# Reading a nanobody interface on a PRD domain, edit by edit

The target is a PRD domain-containing protein from Pasteurellaceae: MQRFEILYQAKMIDKPVLHLISQLRQQLLQSGIDCKMSQVEMLLTHLAMALMRIRQNNIETVGLDAQSMQEIQSSEVYPQLLAYHHNMLALIQAEFPDLVIPESENSYLIANWYSLSLIRADCFKPIVLS

The starting binder is a 119-residue nanobody (VHH): QVQLVESGGGLVQAGGSLRLSCAASGYLGNILDIGWYRQAPGKERELVAGIILAVGTAYYADSVKGRFTISRDNAKNTVYLQMNSLKPEDTAVYYCAAIDFVRPDKDYWGQGTQVTVSS

Modelled complex:
């Protein structure tokens, strides 16, 4: 969390984004994903900066290329990846009810989950209901 | 594009010190921070310390706080990690990384430098 506190003090992110990052971090810990992992830090950082871009109407207009997106969508991990992604979108919607996530930005958020799955595929295997 | 080259690793006794260097080359205008990460055998790669480039403020993992100091020489585009009071549990491959403001495919990693702390 120290990175995000510094970003907040520097006014590079605001308090709603800081709160959302803290909530997602706690949910990942509860799901058994260690937030000390470098790729979790990267995922949370990219999310925080994406939310600020979208809310400031300064979006990334070019999304992930179609071949890369198709590769992600056809992967064995995609169903669980989508579950993590949709849970994150629910947190975003709760914090910012009227925010629309452009597809270009959405594609990079999905790519962040995919990058995590390449390192910890065990966390993206089909979940047995508990 | 950005290239990162680590140096300064080696073998040191517990209680000793090492200074790691991360030389950055290329365009850094889209880079949010530069930081040090480490991966011990059988463990996940984890954050050690970093600097937010826009403000020059450093941050540290709890396990190294008070022992490690990260600093930046803007003239050389180089980030240093001064590691003091080293413990055997600090043994790892240390990676430098630069995080892009936007794109995960533009996060840059060095090849790593080995730090071994003997008891």

The site is mostly helical. Near the target's N-terminus, Gln2, Arg3, Ile6 and Leu7 face the nanobody's CDR1 and CDR2. Target residues Lys36 to Met42 meet the framework, while CDR3 reaches from Met42 across His46, Met49, Arg53 and Glu60 to Tyr108 and Asn112. Numbering runs sequentially along each chain and follows no antibody scheme.

All structures here are computed, and every statement about binding is a prediction drawn from a modeled interface, with nothing measured. Each trial edits the best nanobody so far, the incumbent, and is compared with it.

## Trial 1: Y59T

Y59T is predicted to bind worse, so the starting design remains the incumbent. Tyr59, in CDR2, lies against the target's Gln2, Arg3 and Ile6 and hydrogen bonds to Arg3. With threonine, the complex cannot be modeled reliably. A short, branched side chain probably cannot cover the surface that the ring spans.

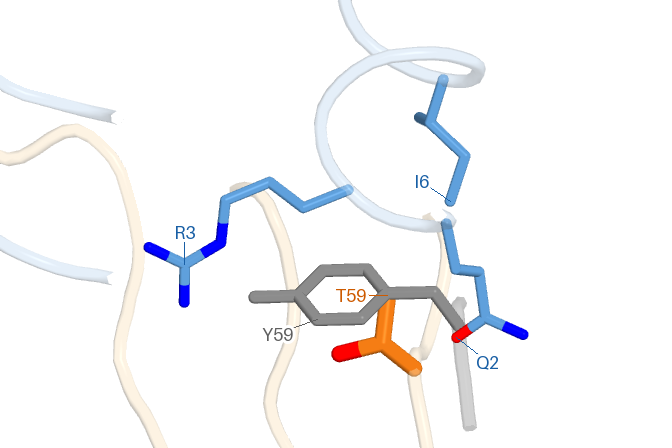
Y59T beside target Gln2, Arg3 and Ile6, with the old side chain gray, the new one orange and target residues blue. These views use one predicted model apiece and draw its polar contacts as dashes; only those that persist from model to model count as bonds in the text.

## Trial 2: Y59F

Y59F is expected to enhance affinity and becomes the incumbent. Phenylalanine keeps the contacts with target Gln2, Arg3 and Ile6, while the hydrogen bond to Arg3 goes with the hydroxyl. The ring seems to be the useful part. One possibility is that the hydrogen bond does not repay the cost of taking the hydroxyl out of water.

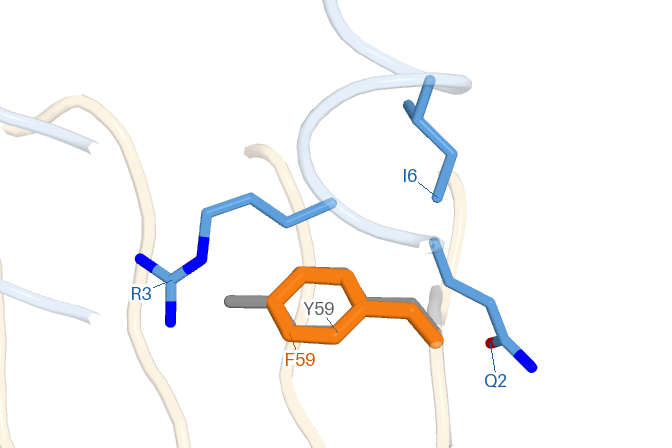
Y59F with the target's Gln2, Arg3 and Ile6.

## Trial 3: T57L and P104N

T57L with P104N leaves predicted binding about the same, and neither is kept. In CDR2, leucine touches target Ile6 just as threonine does. In CDR3, Pro104 rests on target Tyr108, whereas asparagine meets His46 and Asn112. Framework Leu47 also loses its backbone hydrogen bond to target Lys36. The edits may each be neutral, or they may offset one another.

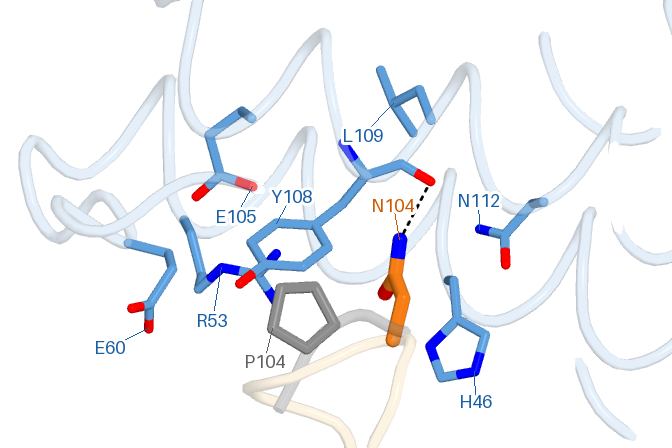
P104N among target residues including His46, Tyr108 and Asn112.

## Trial 4: D105I

For D105I the predicted effect is neutral, and the incumbent stands. Asp105 in CDR3 only grazes the target's Leu64 and Tyr108, while isoleucine settles against Tyr108. A hydrophobic side chain suits an aromatic neighbor, but this contact may be too peripheral to matter.

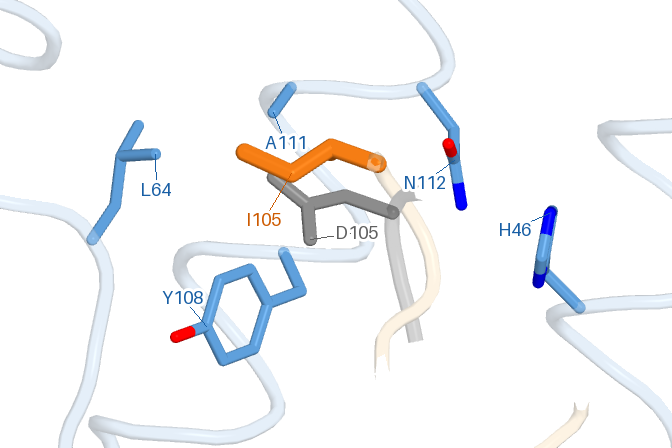
D105I near target His46, Leu64, Tyr108 and Asn112.

## Trial 5: F59D

F59D is predicted to bind far worse and is dropped. The ring's contacts with target Gln2, Arg3 and Ile6 give way to a complex with no dependable placement. Although aspartate could in principle pair with Arg3, it is short and charged, and likely a poor substitute for a broad nonpolar face beside Ile6.

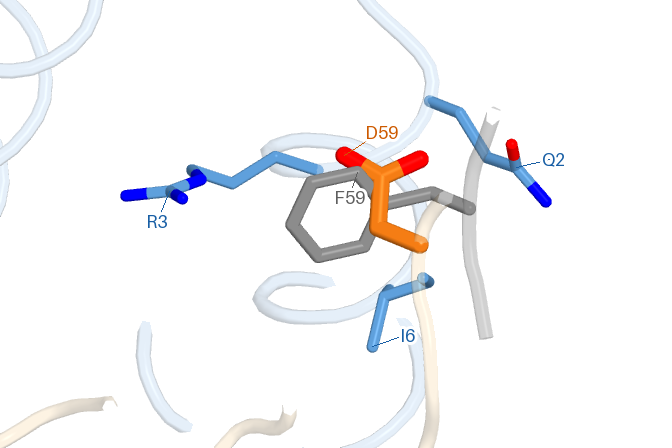
F59D next to Gln2, Arg3 and Ile6 of the target.

## Trial 6: F59Y and F101I

Together, F59Y and F101I are expected to reduce affinity, so both are discarded. Tyr59 keeps the ring contacts and restores the hydrogen bond to target Arg3. In CDR3, Ile101 preserves phenylalanine's contact with target Met49 and its backbone hydrogen bond to Arg53. In the framework, Glu44 loses its salt bridge and packing with target Arg120, and Glu46 leaves target Lys36.

Reversing the edit from trial 2 could account for the decline, so this says little about isoleucine at 101.

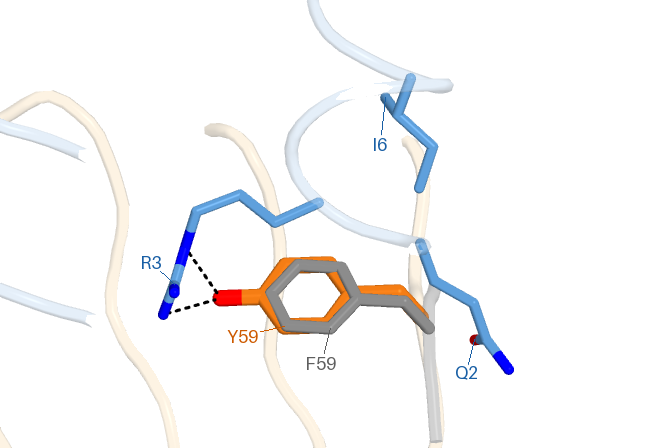
F59Y alongside target Gln2, Arg3 and Ile6.

## Trial 7: I99N

The predicted effect of I99N is negative, and Ile99 stays. Both side chains at this CDR3 position touch the target's Met42, so the difference probably lies in the quality of the contact. An amide is costly to bury against methionine, whereas isoleucine offers a matching nonpolar surface.

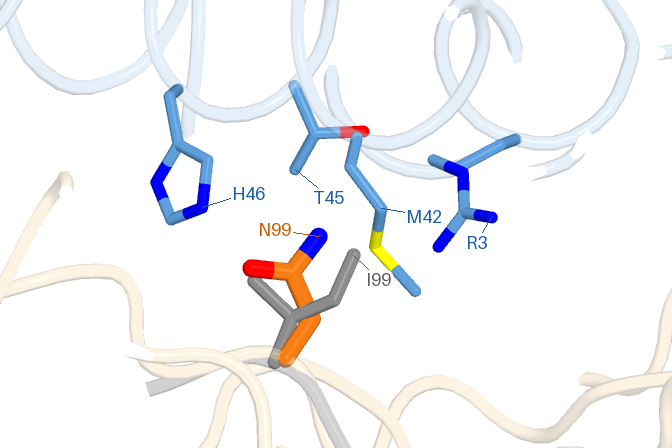
I99N with target Arg3, Met42, Thr45 and His46.

## Trial 8: F59I and D105N

F59I plus D105N is predicted to bind much worse and is set aside. In the incumbent, Phe59 covers target Gln2, Arg3 and Ile6, and Asp105 only brushes target Leu64 and Tyr108. The variant yields no trustworthy pose. The edits are not separated, but losing the ring is the likelier cause, since position 105 has already tolerated a more drastic change.

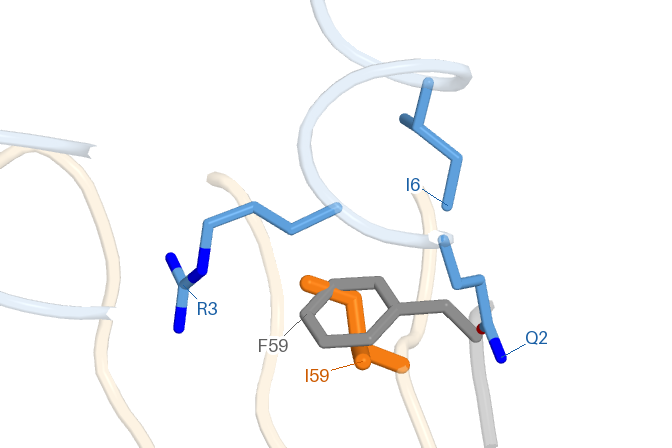
F59I by the target's Gln2, Arg3 and Ile6.

## Trial 9: F101W and K106Q

With F101W and K106Q, expected affinity is essentially unchanged, and the incumbent holds. Tryptophan repeats phenylalanine's contact with target Met49 and the backbone hydrogen bond to Arg53, finding no new partner for its larger ring. Neither lysine nor glutamine at CDR3 position 106 engages the target consistently.

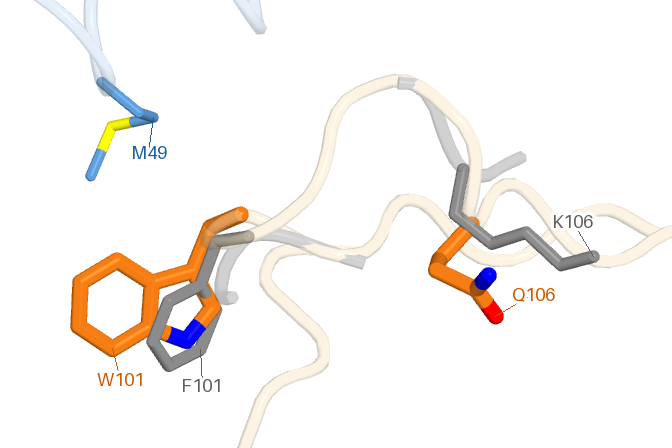
F101W and K106Q, with target Met49.

## Trial 10: D33Q

D33Q is expected to reduce affinity sharply and is rejected. Asp33 in CDR1 forms a salt bridge with the target's Arg3, and glutamine can offer only a neutral hydrogen bond. The framework loosens too: Glu44 stops packing against target Arg120, and Arg45 loses its backbone hydrogen bond and packing with target Ser38. The charge pair plausibly helps seat the whole nanobody.

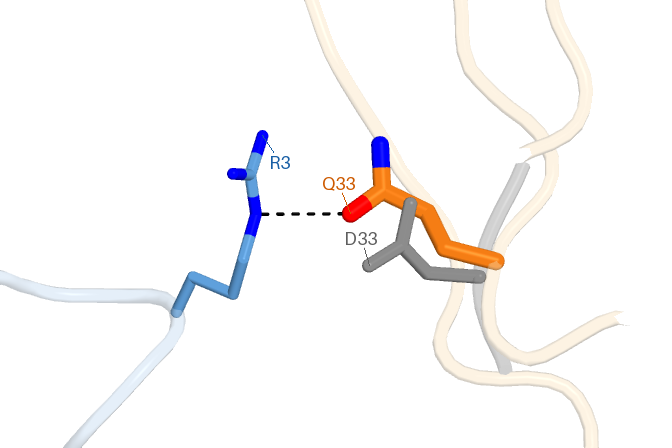
D33Q facing target Arg3.

## Trial 11: L32S and V102Y

The pair L32S and V102Y is predicted to bind worse, and neither edit is adopted. Leu32 in CDR1 nestles against target Leu7 and Met49, while serine only skims Leu7 and Thr45. In CDR3, Val102 has a faint contact with target Glu60, and tyrosine has faint ones with Arg53 and Glu60. The lost hydrophobic packing at 32 is the more apparent explanation, though it is not tested alone.

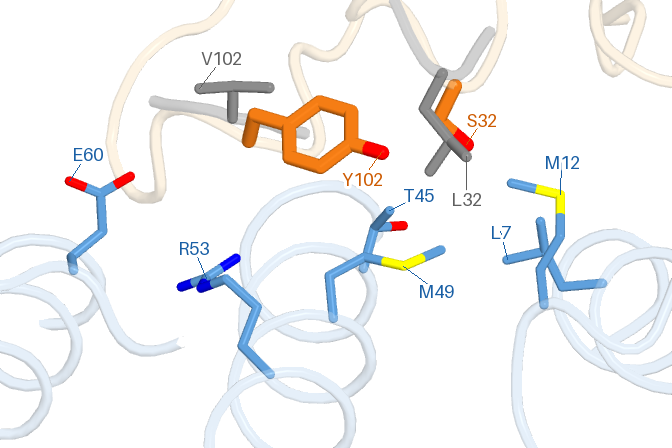
L32S and V102Y with target residues including Leu7, Met49, Arg53 and Glu60.

## Trial 12: F59V

F59V has a strongly negative predicted effect, so Phe59 remains. Where the ring lies across target Gln2, Arg3 and Ile6, valine leaves the binding geometry uncertain. Valine is nonpolar, so hydrophobicity alone appears insufficient. Taken together, the variants at 59 point to a need for the reach and flat shape of an aromatic ring.

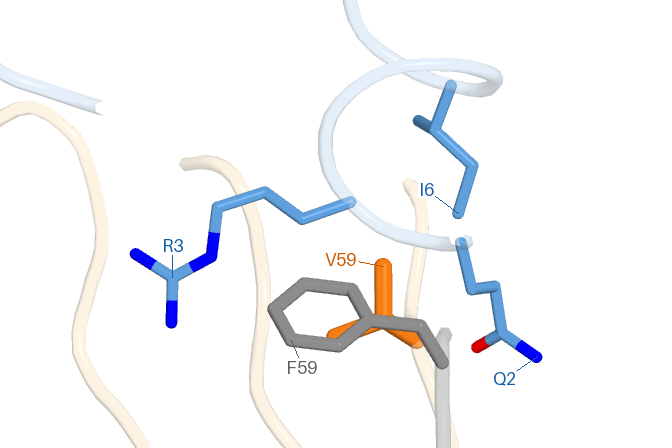
F59V at target Gln2, Arg3 and Ile6.

## Trial 13: F101K and V102Y

F101K with V102Y is predicted to bind better, and both pass into the new incumbent. Lys101 gives up phenylalanine's contact with target Met49 but retains the backbone hydrogen bond to Arg53. Tyr102, like valine, only grazes target Glu60.

These contacts do not explain the gain, and neither edit can be credited separately. They do suggest that a ring at 101 is dispensable, and they fit the idea that L32S causes the decline in trial 11.

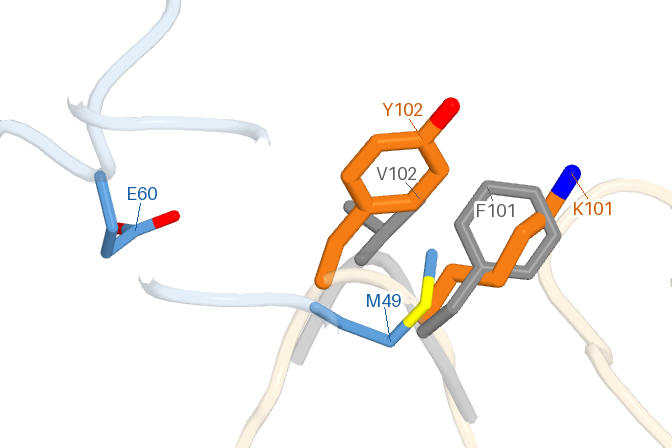
F101K and V102Y near the target's Met49 and Glu60.

## Trial 14: I52F

Expected affinity falls steeply with I52F, which is not kept. Ile52 in CDR2 fits against target Ile6 and Leu7. Phenylalanine touches both and adds Arg3, but the nanobody's Val55 loses contact with target Ala10. The ring may be too bulky for this spot, displacing the loop or crowding Arg3, the partner of Asp33.

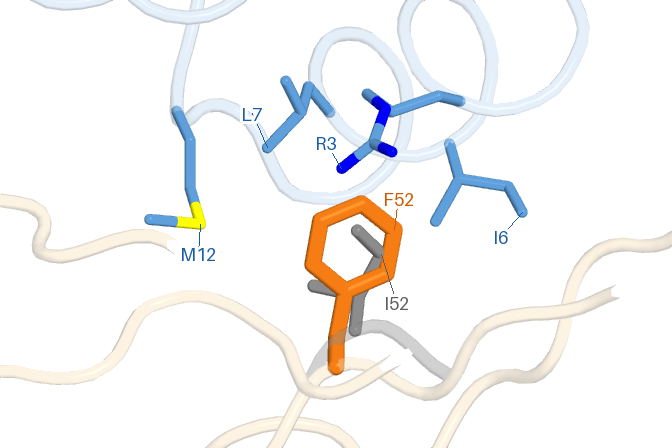
I52F among target Arg3, Ile6, Leu7 and Met12.

## Trial 15: D107V

D107V is predicted to bind worse, and the incumbent is unchanged. Asp107 in CDR3 touches the target's Met42 and hydrogen bonds to His46. Valine keeps the Met42 contact but has no side-chain acceptor for the histidine. The hydrogen bond appears to be worth more here than added nonpolar character.

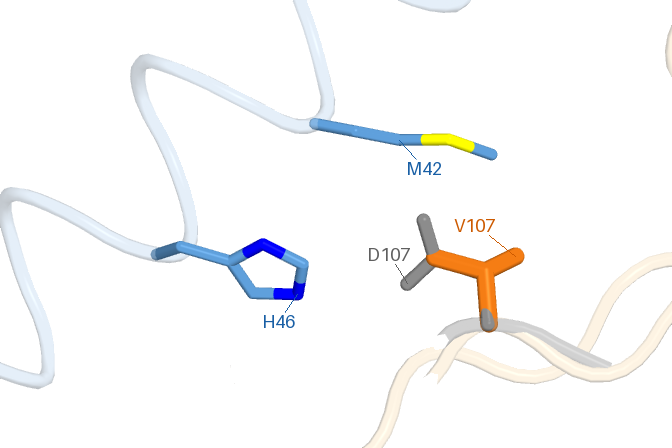
D107V beside target Met42 and His46.

## Trial 16: I99T

I99T is expected to reduce affinity and is discarded. In this incumbent, Ile99 contacts target Met42 and Thr45, while threonine reaches only Met42. The backbone hydrogen bond between framework Leu47 and target Lys36 also disappears. Threonine keeps isoleucine's branching but is smaller and more polar, so, as with asparagine, the likely loss is nonpolar surface.

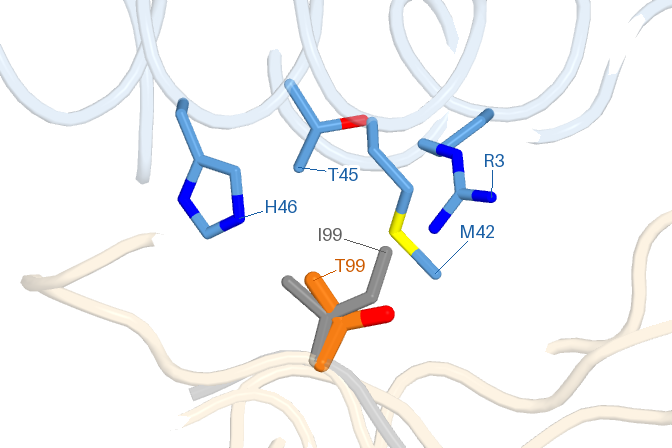
I99T near Arg3, Met42, Thr45 and His46 of the target.

## Trial 17: A97L

A97L is predicted to bind far better and takes over as the incumbent. Ala97, at the base of CDR3, hardly reaches the target's Met42, and leucine packs against it directly. The neighbors rearrange: the nanobody's Tyr37 and Ile99 leave Met42, while its Ile99 and Asp107 gain packing against target His46. Val55 loses its contact with target Ala10.

Leucine probably fills space that alanine leaves empty beside the methionine, with the closer fit around His46 perhaps adding to the benefit.

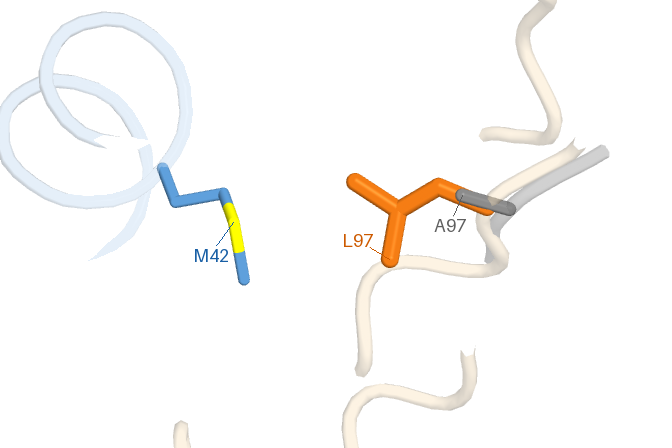
A97L with the target's Met42.

## Trial 18: A58V and R103V

The predicted effect of A58V with R103V is strongly negative, and neither is retained. At CDR2 position 58, both alanine and valine only brush target Ile6. In CDR3, Val103 still touches target Glu60 and Tyr108 but lacks arginine's hydrogen bond to Tyr108. Tyr102 gains contact with target Arg53, while Ile99 leaves target His46 and Arg45 loses packing and a backbone hydrogen bond with target Ser38.

Removing a hydrogen bond and a positive charge near Glu60 is a plausible cause, although A58V may contribute.

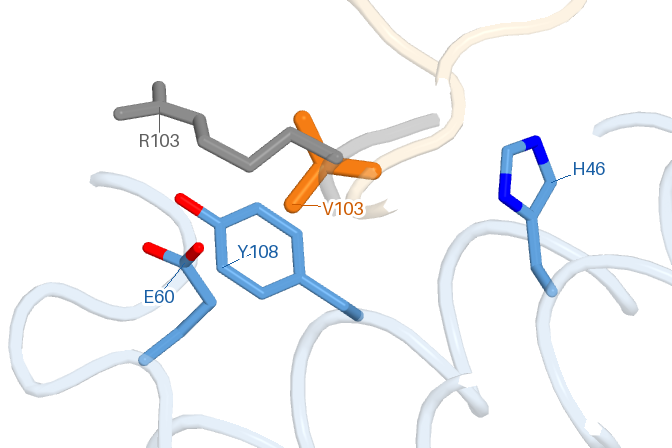
R103V with target His46, Glu60 and Tyr108.

## The resulting design

The best design overall carries Y59F, A97L, F101K and V102Y. It is predicted to bind far better than the start, and its interface is modeled with confidence.

Its sequence is: QVQLVESGGGLVQAGGSLRLSCAASGYLGNILDIGWYRQAPGKERELVAGIILAVGTAFYADSVKGRFTISRDNAKNTVYLQMNSLKPEDTAVYYCLAIDKYRPDKDYWGQGTQVTVSS

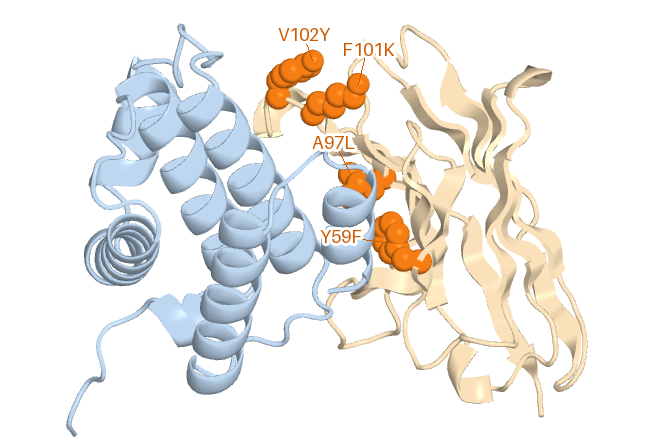
The whole final complex, with the target pale blue, the nanobody pale orange and side chains that differ from the start as orange spheres.

## What this target wants

Around the target's Arg3, Ile6 and Leu7, the predictions favor an acidic residue at nanobody position 33, an aromatic ring at 59 (phenylalanine over tyrosine) and isoleucine over a bulky ring at 52. Leucine at 32, against target Leu7 and Met49, also looks useful, though that evidence comes from a paired edit.

Around target Met42 and His46, they favor leucine at 97, a nonpolar residue such as isoleucine at 99, and aspartate at 107 to hydrogen bond with the histidine. Farther along CDR3, Lys101 and Tyr102 are favored as a pair, and Arg103 seems worth keeping for target Glu60 and Tyr108. The framework completes the modeled interface with backbone hydrogen bonds to target Lys36 and Ser38 and a salt bridge from Glu44 to target Arg120, none of them probed by a direct edit.

The predictions argue against removing the ring at 59, neutralizing Asp33, enlarging Ile52 to phenylalanine, making 99 polar or giving up the hydrogen bond at 107. Extra hydrophobic bulk is favored at the apparent gap beside target Met42, while the trials that add it at 57, 101 or 105 show no net predicted gain.